Edits to a minibinder against a reactive intermediate/imine deaminase

The target was the reactive intermediate/imine deaminase of a Coxiellaceae bacterium.

Target sequence: MTISSIHTDNAAQPIGPYQQACCFEKILWTSGQIGLHPETGTLTQDPQKQIQQALDNCQAILQAGNSDWQHVIKATLFTTDMTLMPIINDLYTTHLGSHRPARSCVEVSQLPKGACFEIELVAIQNPTN

Starting binder: QSEEEREEEALRFQKEARKFIRRQRERLKQGQLVDPGEVERMMERVLRAMARNKGNEEIQEQLRYLLQRLARVLEENRRLAEELRRAQ

In silico complex, binder last:
């Protein structure tokens, strides 16, 4: 009955009071990921690059947590602009292949740092052996 | 010293700091301890760079991010040192 945390330098460092992910009983919950660059903490103005970086941050966190995109069970997506959904879906599908986790997507008025996209994941960790 | 010159210095310093962090992380990844004094001295240098660039919020955010990465190096080093001590 122990909650553990996940940290990797291959994803954006937390910019507030949170962990990149927490794990309990082989379930991994990521914090919301925006397109911050892992080494610089900067956010590009290009929406497509922001979306890609957010997804890459999620991938790094999943890997650090002994998981992968094929073990994601829920994705929650936030955008400040629903007209971005075709681009979001294209990049998102590239990571997931044929896997289809449960998903929510909502439009919000603002995201941290003025981001256009944020995503959080719930995933199952791989067996230890 | 012009604002442009301060910005160039800050960018050059940030590249140096990122390179330093990469070296520290590589040592930790290989199971080797780093010198916490050396990391703390780099943190002091980042704070001084922040003081020199108070009017530039973008540079402030970037430097603050570097401080977080340096603090993480110290935390990871502390954890590794404890792990190695318990293995004795």
């Amino acid at each position: 009955m122990t909650i553990s945390s996940i940290h990797t330098d291959n994803a954006a460092q937390p910019i507030g009071p949170y962990q990149q992910a927490c794990c309990f009983e082989k379930i991994l919950w990521t914090s919301g990921q925006i397109g911050l660059h892992p080494e610089t903490g900067t956010l590009t103005q290009d929406p497509q690059k922001q979306i890609q970086q957010a997804l890459d941050n999620c991938q790094a966190i999943l890997q650090a947590g002994n998981s992968d995109w094929q073990h994601v069970i829920k994705a929650t997506l936030f955008t400040t602009d629903m007209t971005l959904m075709p681009i979001i879906n294209d990049l998102y599908t590239t990571h997931l292949g044929s896997h289809r986790p449960a998903r929510s997507c909502v439009e919000v008025s603002q995201l941290p740092k003025g981001a256009c996209f944020e995503i959080e994941l719930v995933a199952i960790q791989n067996p230890t052996n | 010293q012009s604002e442009e010159e301060r910005e160039e210095e800050a960018l050059r310093f940030q590249k140096e700091a990122r390179k330093f962090i990469r070296r520290q992380r590589e040592r930790l990844k290989q199971g080797q301890l780093v010198d916490p004094g050396e990391v703390e001295r780099m943190m002091e240098r980042v704070l001084r760079a922040m003081a020199r660039n108070k009017g530039n919020e973008e540079i402030q955010e970037q430097l603050r991010y570097l401080l977080q990465r340096l603090a993480r190096v110290l935390e990871e080093n502390r954890r590794l040192a404890e792990e190695l001590r318990r293995a004795q």

All structures and binding effects described here came from computation rather than measurement.

1. L47->R + E61->D + Q68->V. Binder L47, on helix 2, lay off the interface, while on helix 3, E61 formed a salt bridge with target K113 and Q68 hydrogen-bonded to the backbone of target P14. The mutant was a stronger predicted binder than the starting design and became the template. D61 kept the bridge, R47 made no contact, and V68 only grazed Q13 and P14. The hydrogen bond was evidently dispensable, but the contacts did not explain the gain.

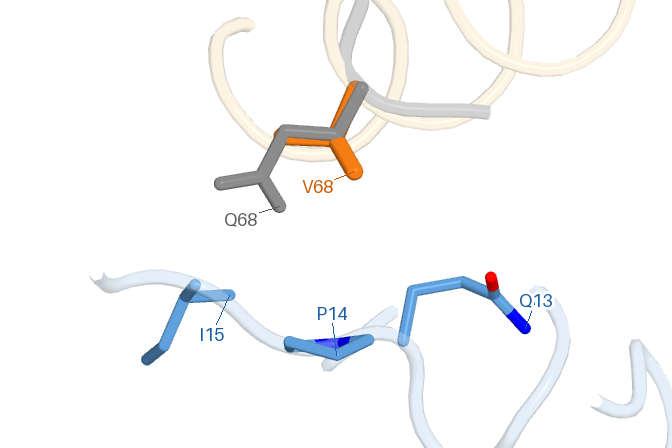
Q68->V beside target Q13, P14 and I15, with the old side chain gray, the new one orange and target residues blue. Only one of the repeated predictions is pictured each time, with dashes for its possible hydrogen bonds; only those that persist from model to model count as bonds in the text.

2. Y65->Q + R72->M. On helix 3, Y65 hydrogen-bonded to the backbone of target Q13 and P38 and nestled among Q13, I15 and P38 through G41; R72 lay against target H7 and hydrogen-bonded to it. This variant was predicted to associate far less readily than the template. It could not be placed reliably on the target. Glutamine probably cannot replace a ring bridging two target loops, though losing R72 may also have mattered.

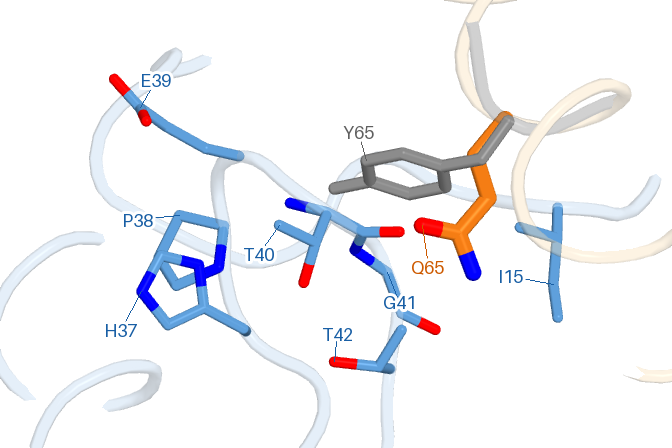
Y65->Q overlaid on the template's pose, with target I15 and H37 through T42.

3. R18->V + N56->S + E76->K. R18, on helix 1, rested against target E39 and T40, the loop residue N56 had no partner, and E76, on helix 3, sat near the like-charged target D9. With these edits the modelled complex formed more readily, and the mutant became the template. K76 now made a salt bridge with D9, V18 retained the E39 contact, and S56 stayed clear. Turning repulsion into attraction was the likeliest cause, although it was not tested alone.

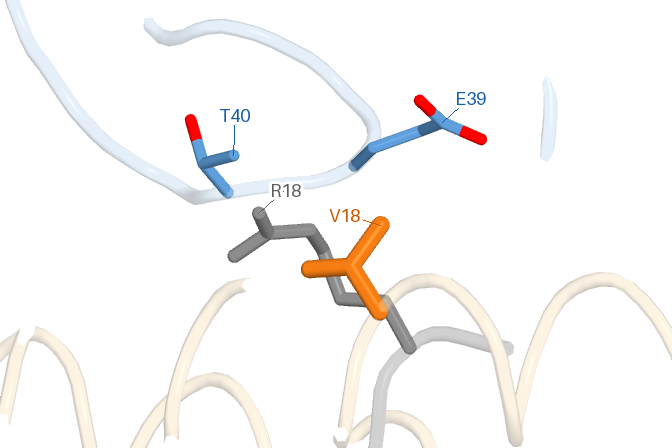
R18->V beside target E39 and T40.

4. R22->A + R72->F + K76->E. R22, on helix 1, was salt-bridged to target E39, R72 engaged target H7, and K76 paired with target D9. The result was a far weaker predicted binder than the template. A22 and E76 lost their partners, and F72 leaned on H7 without a hydrogen bond. Binder R69 picked up a bridge to D9, which apparently could not make up for the lost polar interactions.

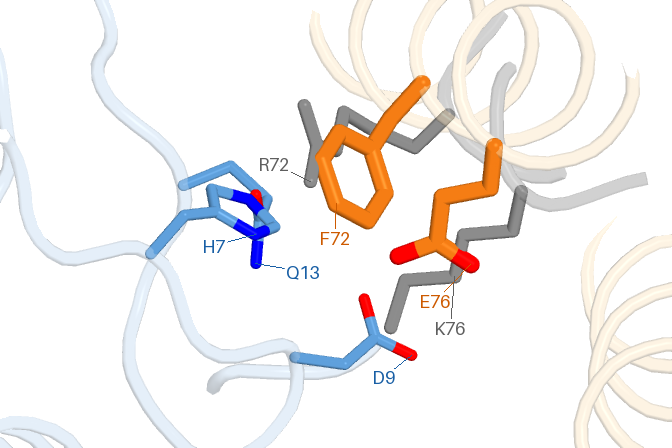
R72->F and K76->E with target H7, D9 and Q13.

5. R22->Y + Q62->N + R72->Y. The two arginines held target E39 and H7, respectively, and Q62, on helix 3, lay against target T42. Association was predicted to be much poorer than for the template. No dependable binding mode emerged. Tyrosine can donate a hydrogen bond but lacks arginine's charge and flexibility, and asparagine may have fallen short of T42; any of these could have contributed.

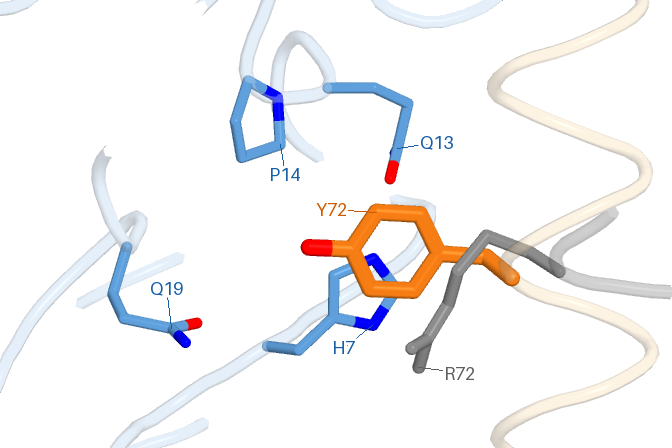
R72->Y with target H7, Q13, P14 and Q19.

6. E44->A + E75->K. Neither glutamate, on helices 2 and 3 respectively, had a lasting contact with the target. The computed complex formed about as readily as before, and the template was kept. The new residues also stayed off the target, which probably explains why removing one charge and reversing another mattered so little.

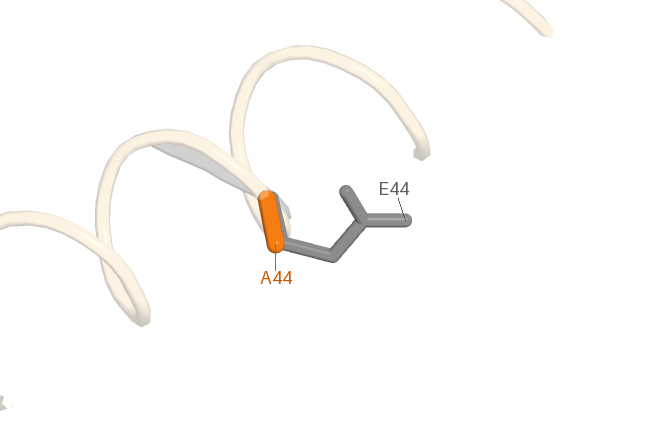
E44->A, with no target residue near enough to draw.

7. G55->D + Y65->N + L70->M. G55, in a loop, and L70, on helix 3, made no persistent target contact, whereas Y65 spanned the target loops carrying Q13 and P38. This mutant was expected to bind far more weakly than the template. Its position on the target was uncertain. Y65 was the only interface residue changed, which pointed to the missing ring, although the other edits could have disturbed the binder's fold.

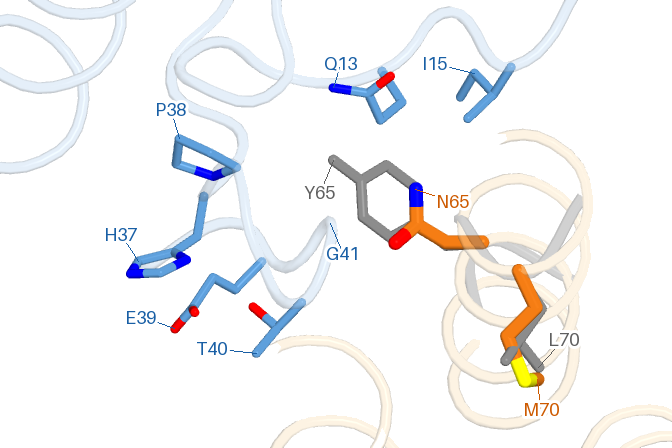
Y65->N and L70->M overlaid on the template's pose, with target Q13, I15 and H37 through G41.

8. R25->Q + Y65->L + V68->A. R25, on helix 1, lay against target D9 and formed a salt bridge with it, Y65 sat between the two target loops, and V68 brushed target Q13 and P14. The variant was computed to associate far less readily than the template. It found no convincing orientation. Leucine is hydrophobic but has neither a flat ring nor a hydroxyl, so greasiness alone may not suffice at 65; the accompanying edits left that unproven.

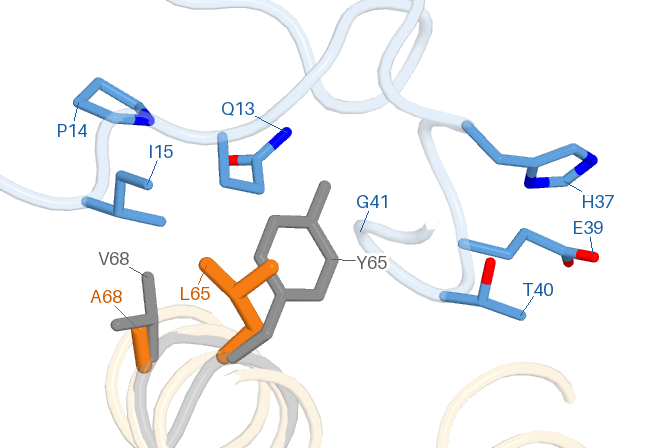
Y65->L and V68->A overlaid on the template's pose, with target Q13 through I15, H37 and E39 through G41.

9. R25->L + Q60->R. R25 was salt-bridged to target D9, and Q60, on helix 3, had no partner. After these edits the complex was predicted to form more readily, and the mutant became the template. L25 still rested against D9, without the bridge, and R60 made no contact. With K76 already paired to D9, another positive charge may have been redundant, though that did not account for the improvement itself.

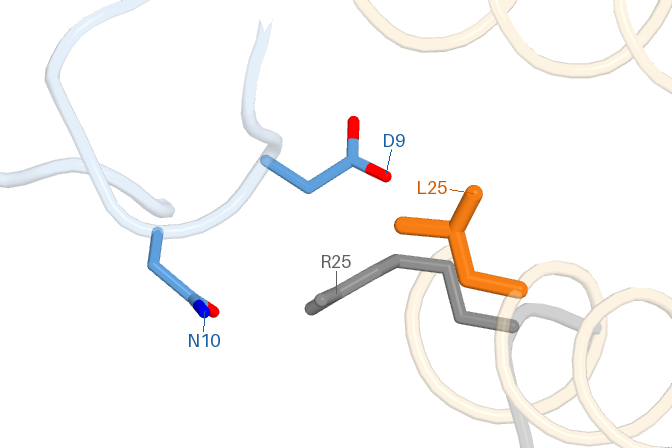
R25->L beside target D9 and N10.

10. R22->K + Y65->E + K76->R. R22 and K76 paired with target E39 and D9, while Y65 bonded to target backbone. The mutant was a much weaker predicted binder than the template. No trustworthy pose was obtained. Both basic positions kept their charge, so suspicion fell on E65, which would put a carboxylate near E39 and, unlike tyrosine, could not donate hydrogen bonds to backbone carbonyls.

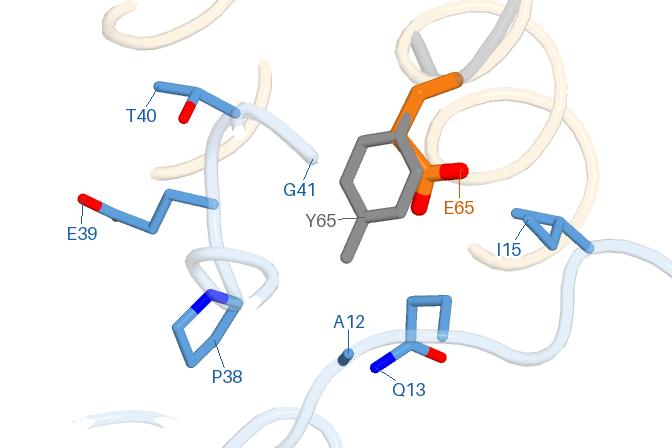
Y65->E overlaid on the template's pose, with target A12, Q13, I15 and P38 through G41.

11. K15->E + Q62->R. Binder K15, on helix 1, was not in steady contact, and Q62 lay against target T42. This variant was predicted to associate more readily than the template and replaced it. E15 stayed off the target, while R62 kept the T42 contact. Arginine's longer chain may cover the threonine better, but no new interaction appeared and neither edit could be credited alone.

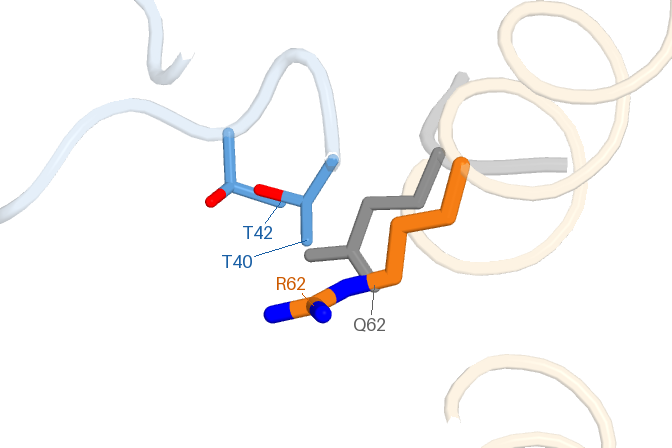
Q62->R beside target T40 and T42.

12. R69->Q + R72->L. R69, on helix 3, lay along target E39 and hydrogen-bonded to its backbone; R72 hydrogen-bonded to target H7. With both replaced, the modelled complex formed far less readily than with the template. Q69 only skimmed Q13, P38 and E39, and L72 left H7 for Q13. Both hydrogen bonds were gone, suggesting that long donor side chains were needed to reach these partners.

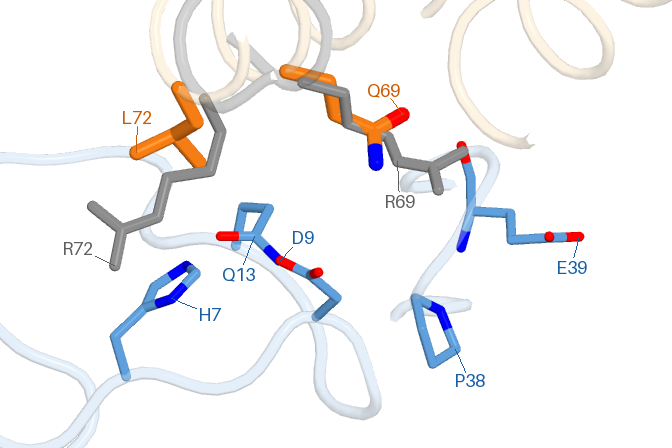
R69->Q and R72->L with target H7, D9, Q13, P38 and E39.

13. Q14->E + L25->Y. Binder Q14, on helix 1, lightly touched target T40 and T42, and L25 rested on target D9. The mutant was a weaker predicted binder than the template. Y25 kept that contact and even added a hydrogen bond to D9, while E14 grazed only T40. The contacts gave no clear explanation, though extra negative charge near the loop carrying target E39 may have been unfavorable.

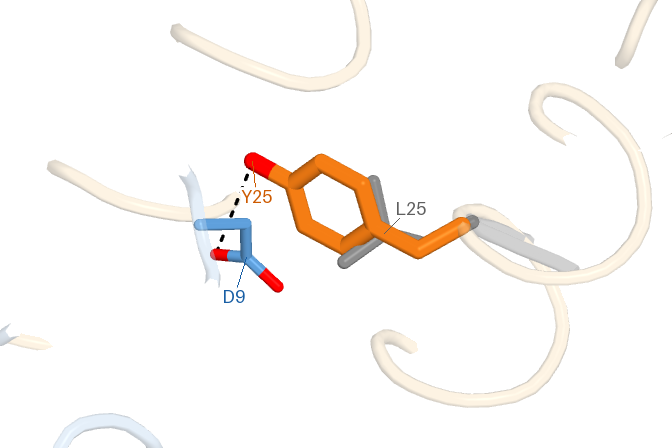
L25->Y beside target D9.

14. R62->S + R69->E. R62 covered target T42, and R69 held the backbone of target E39. The variant was expected to associate far less readily than the template. Its placement was unreliable. Serine was probably too short for T42, and glutamate would have traded a hydrogen-bond donor for a charge repelled by E39.

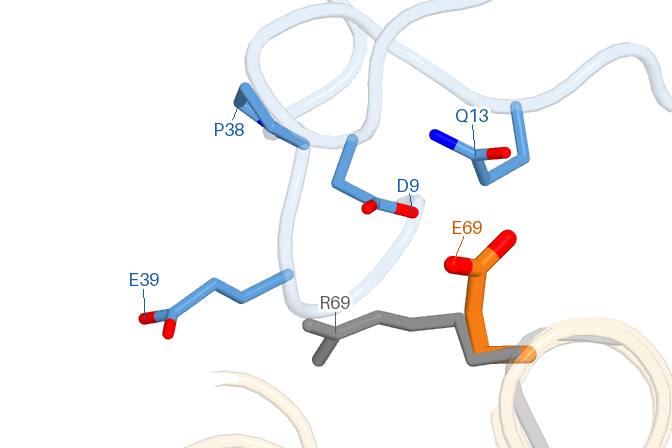
R69->E overlaid on the template's pose, with target D9, Q13, P38 and E39.

15. Q14->M + V18->A + V68->R. These residues lay at the margins, with Q14 grazing target T40 and T42, V18 against target E39, and V68 brushing target Q13 and P14. Complex formation was predicted to be far less favorable than with the template. M14 and A18 made no lasting contact, and R68 settled against target I15. Helix 1 may have lost useful support, or the bulky arginine may have crowded the loop beside Y65.

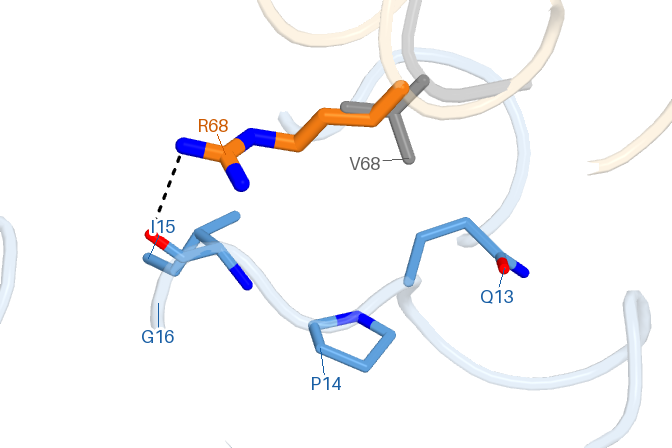
V68->R with target Q13 through G16.

16. A17->V + Y65->N + K76->E. A17, on helix 1, had no target partner, Y65 joined the two target loops, and K76 bridged to target D9. This was a far weaker computed binder than the template. No pose could be assigned with confidence. N65 and E76 had each appeared in an earlier steep decline, consistent with the costs of removing the ring and presenting an acid to D9.

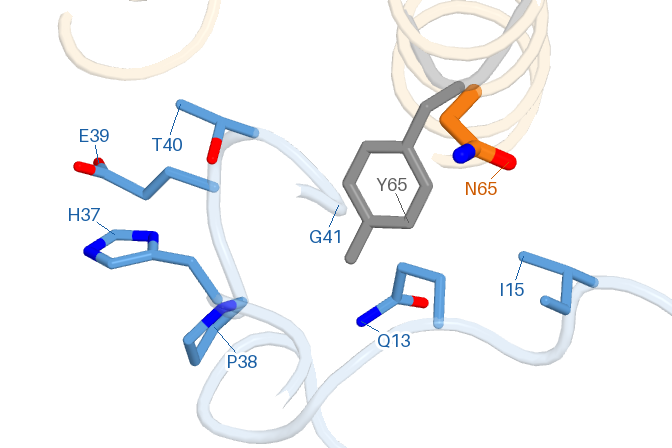
Y65->N overlaid on the template's pose, with target Q13, I15 and H37 through G41.

17. Q14->W + L25->N + Y65->K. Q14 skimmed target T40 and T42, L25 touched target D9, and Y65 made its broad contact with both loops. The variant was predicted to associate much less readily than the template. Its binding mode was unresolved. Lysine might complement target E39 but would not reproduce the ring's shape, and the large W14 could have added strain.

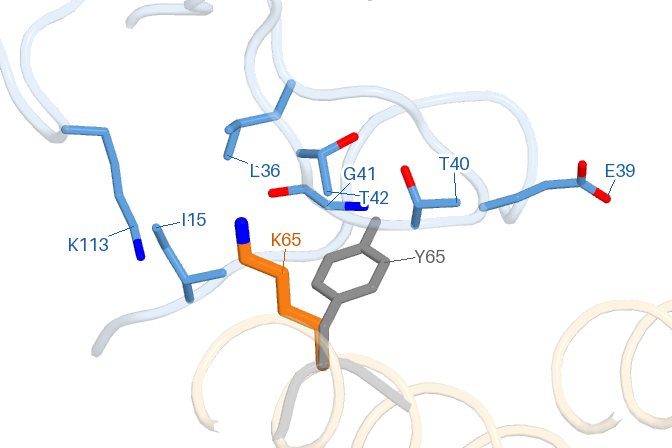
Y65->K overlaid on the template's pose, with target I15, L36, E39 through T42 and K113.

The best design was mutant 11, which also carried the edits of mutants 1, 3 and 9. It had a confidently modelled interface and was predicted to bind far better than the starting design.

Final binder: QSEEEREEEALRFQEEAVKFIRRQLERLKQGQLVDPGEVERMMERVRRAMARNKGSEEIRDRLRYLLVRLARVLEKNRRLAEELRRAQ

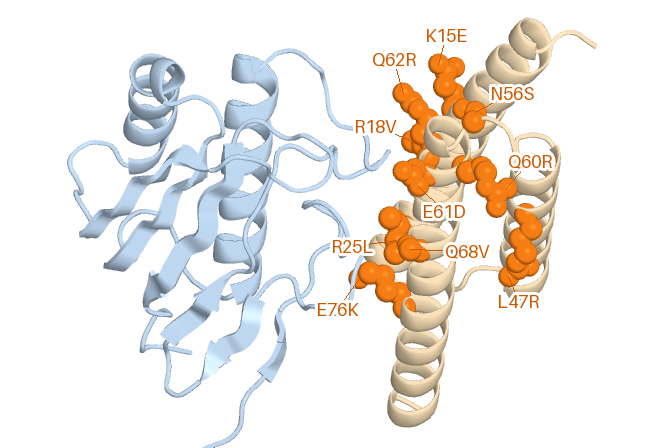
The final complex, with the target pale blue, the binder pale orange and side chains differing from the start as orange spheres.

The predictions favored a binder that lays helix 3 across the target's loops, with tyrosine at 65 fitting among target Q13, I15 and P38 through G41 and bonding to backbone. Around it they favored arginines at 22 for the side chain of target E39, at 69 for its backbone and at 72 for target H7. The preferred design also had lysine at 76 opposite target D9, an acid at 61 opposite target K113, and a long side chain at 62 over target T42. Moderate hydrophobic residues suited the margins, with valine at 18 and 68 and leucine at 25.

The predictions argued against replacing Y65 or the arginines at 22, 69 and 72, against acids at 69 or 76, and against shortening 62. More tentatively, they disfavored alanine at 18 and added bulk at 25 or 68. Every mutant combined edits, so these preferences are inferences, best supported for Y65, where every replacement accompanied a large predicted loss.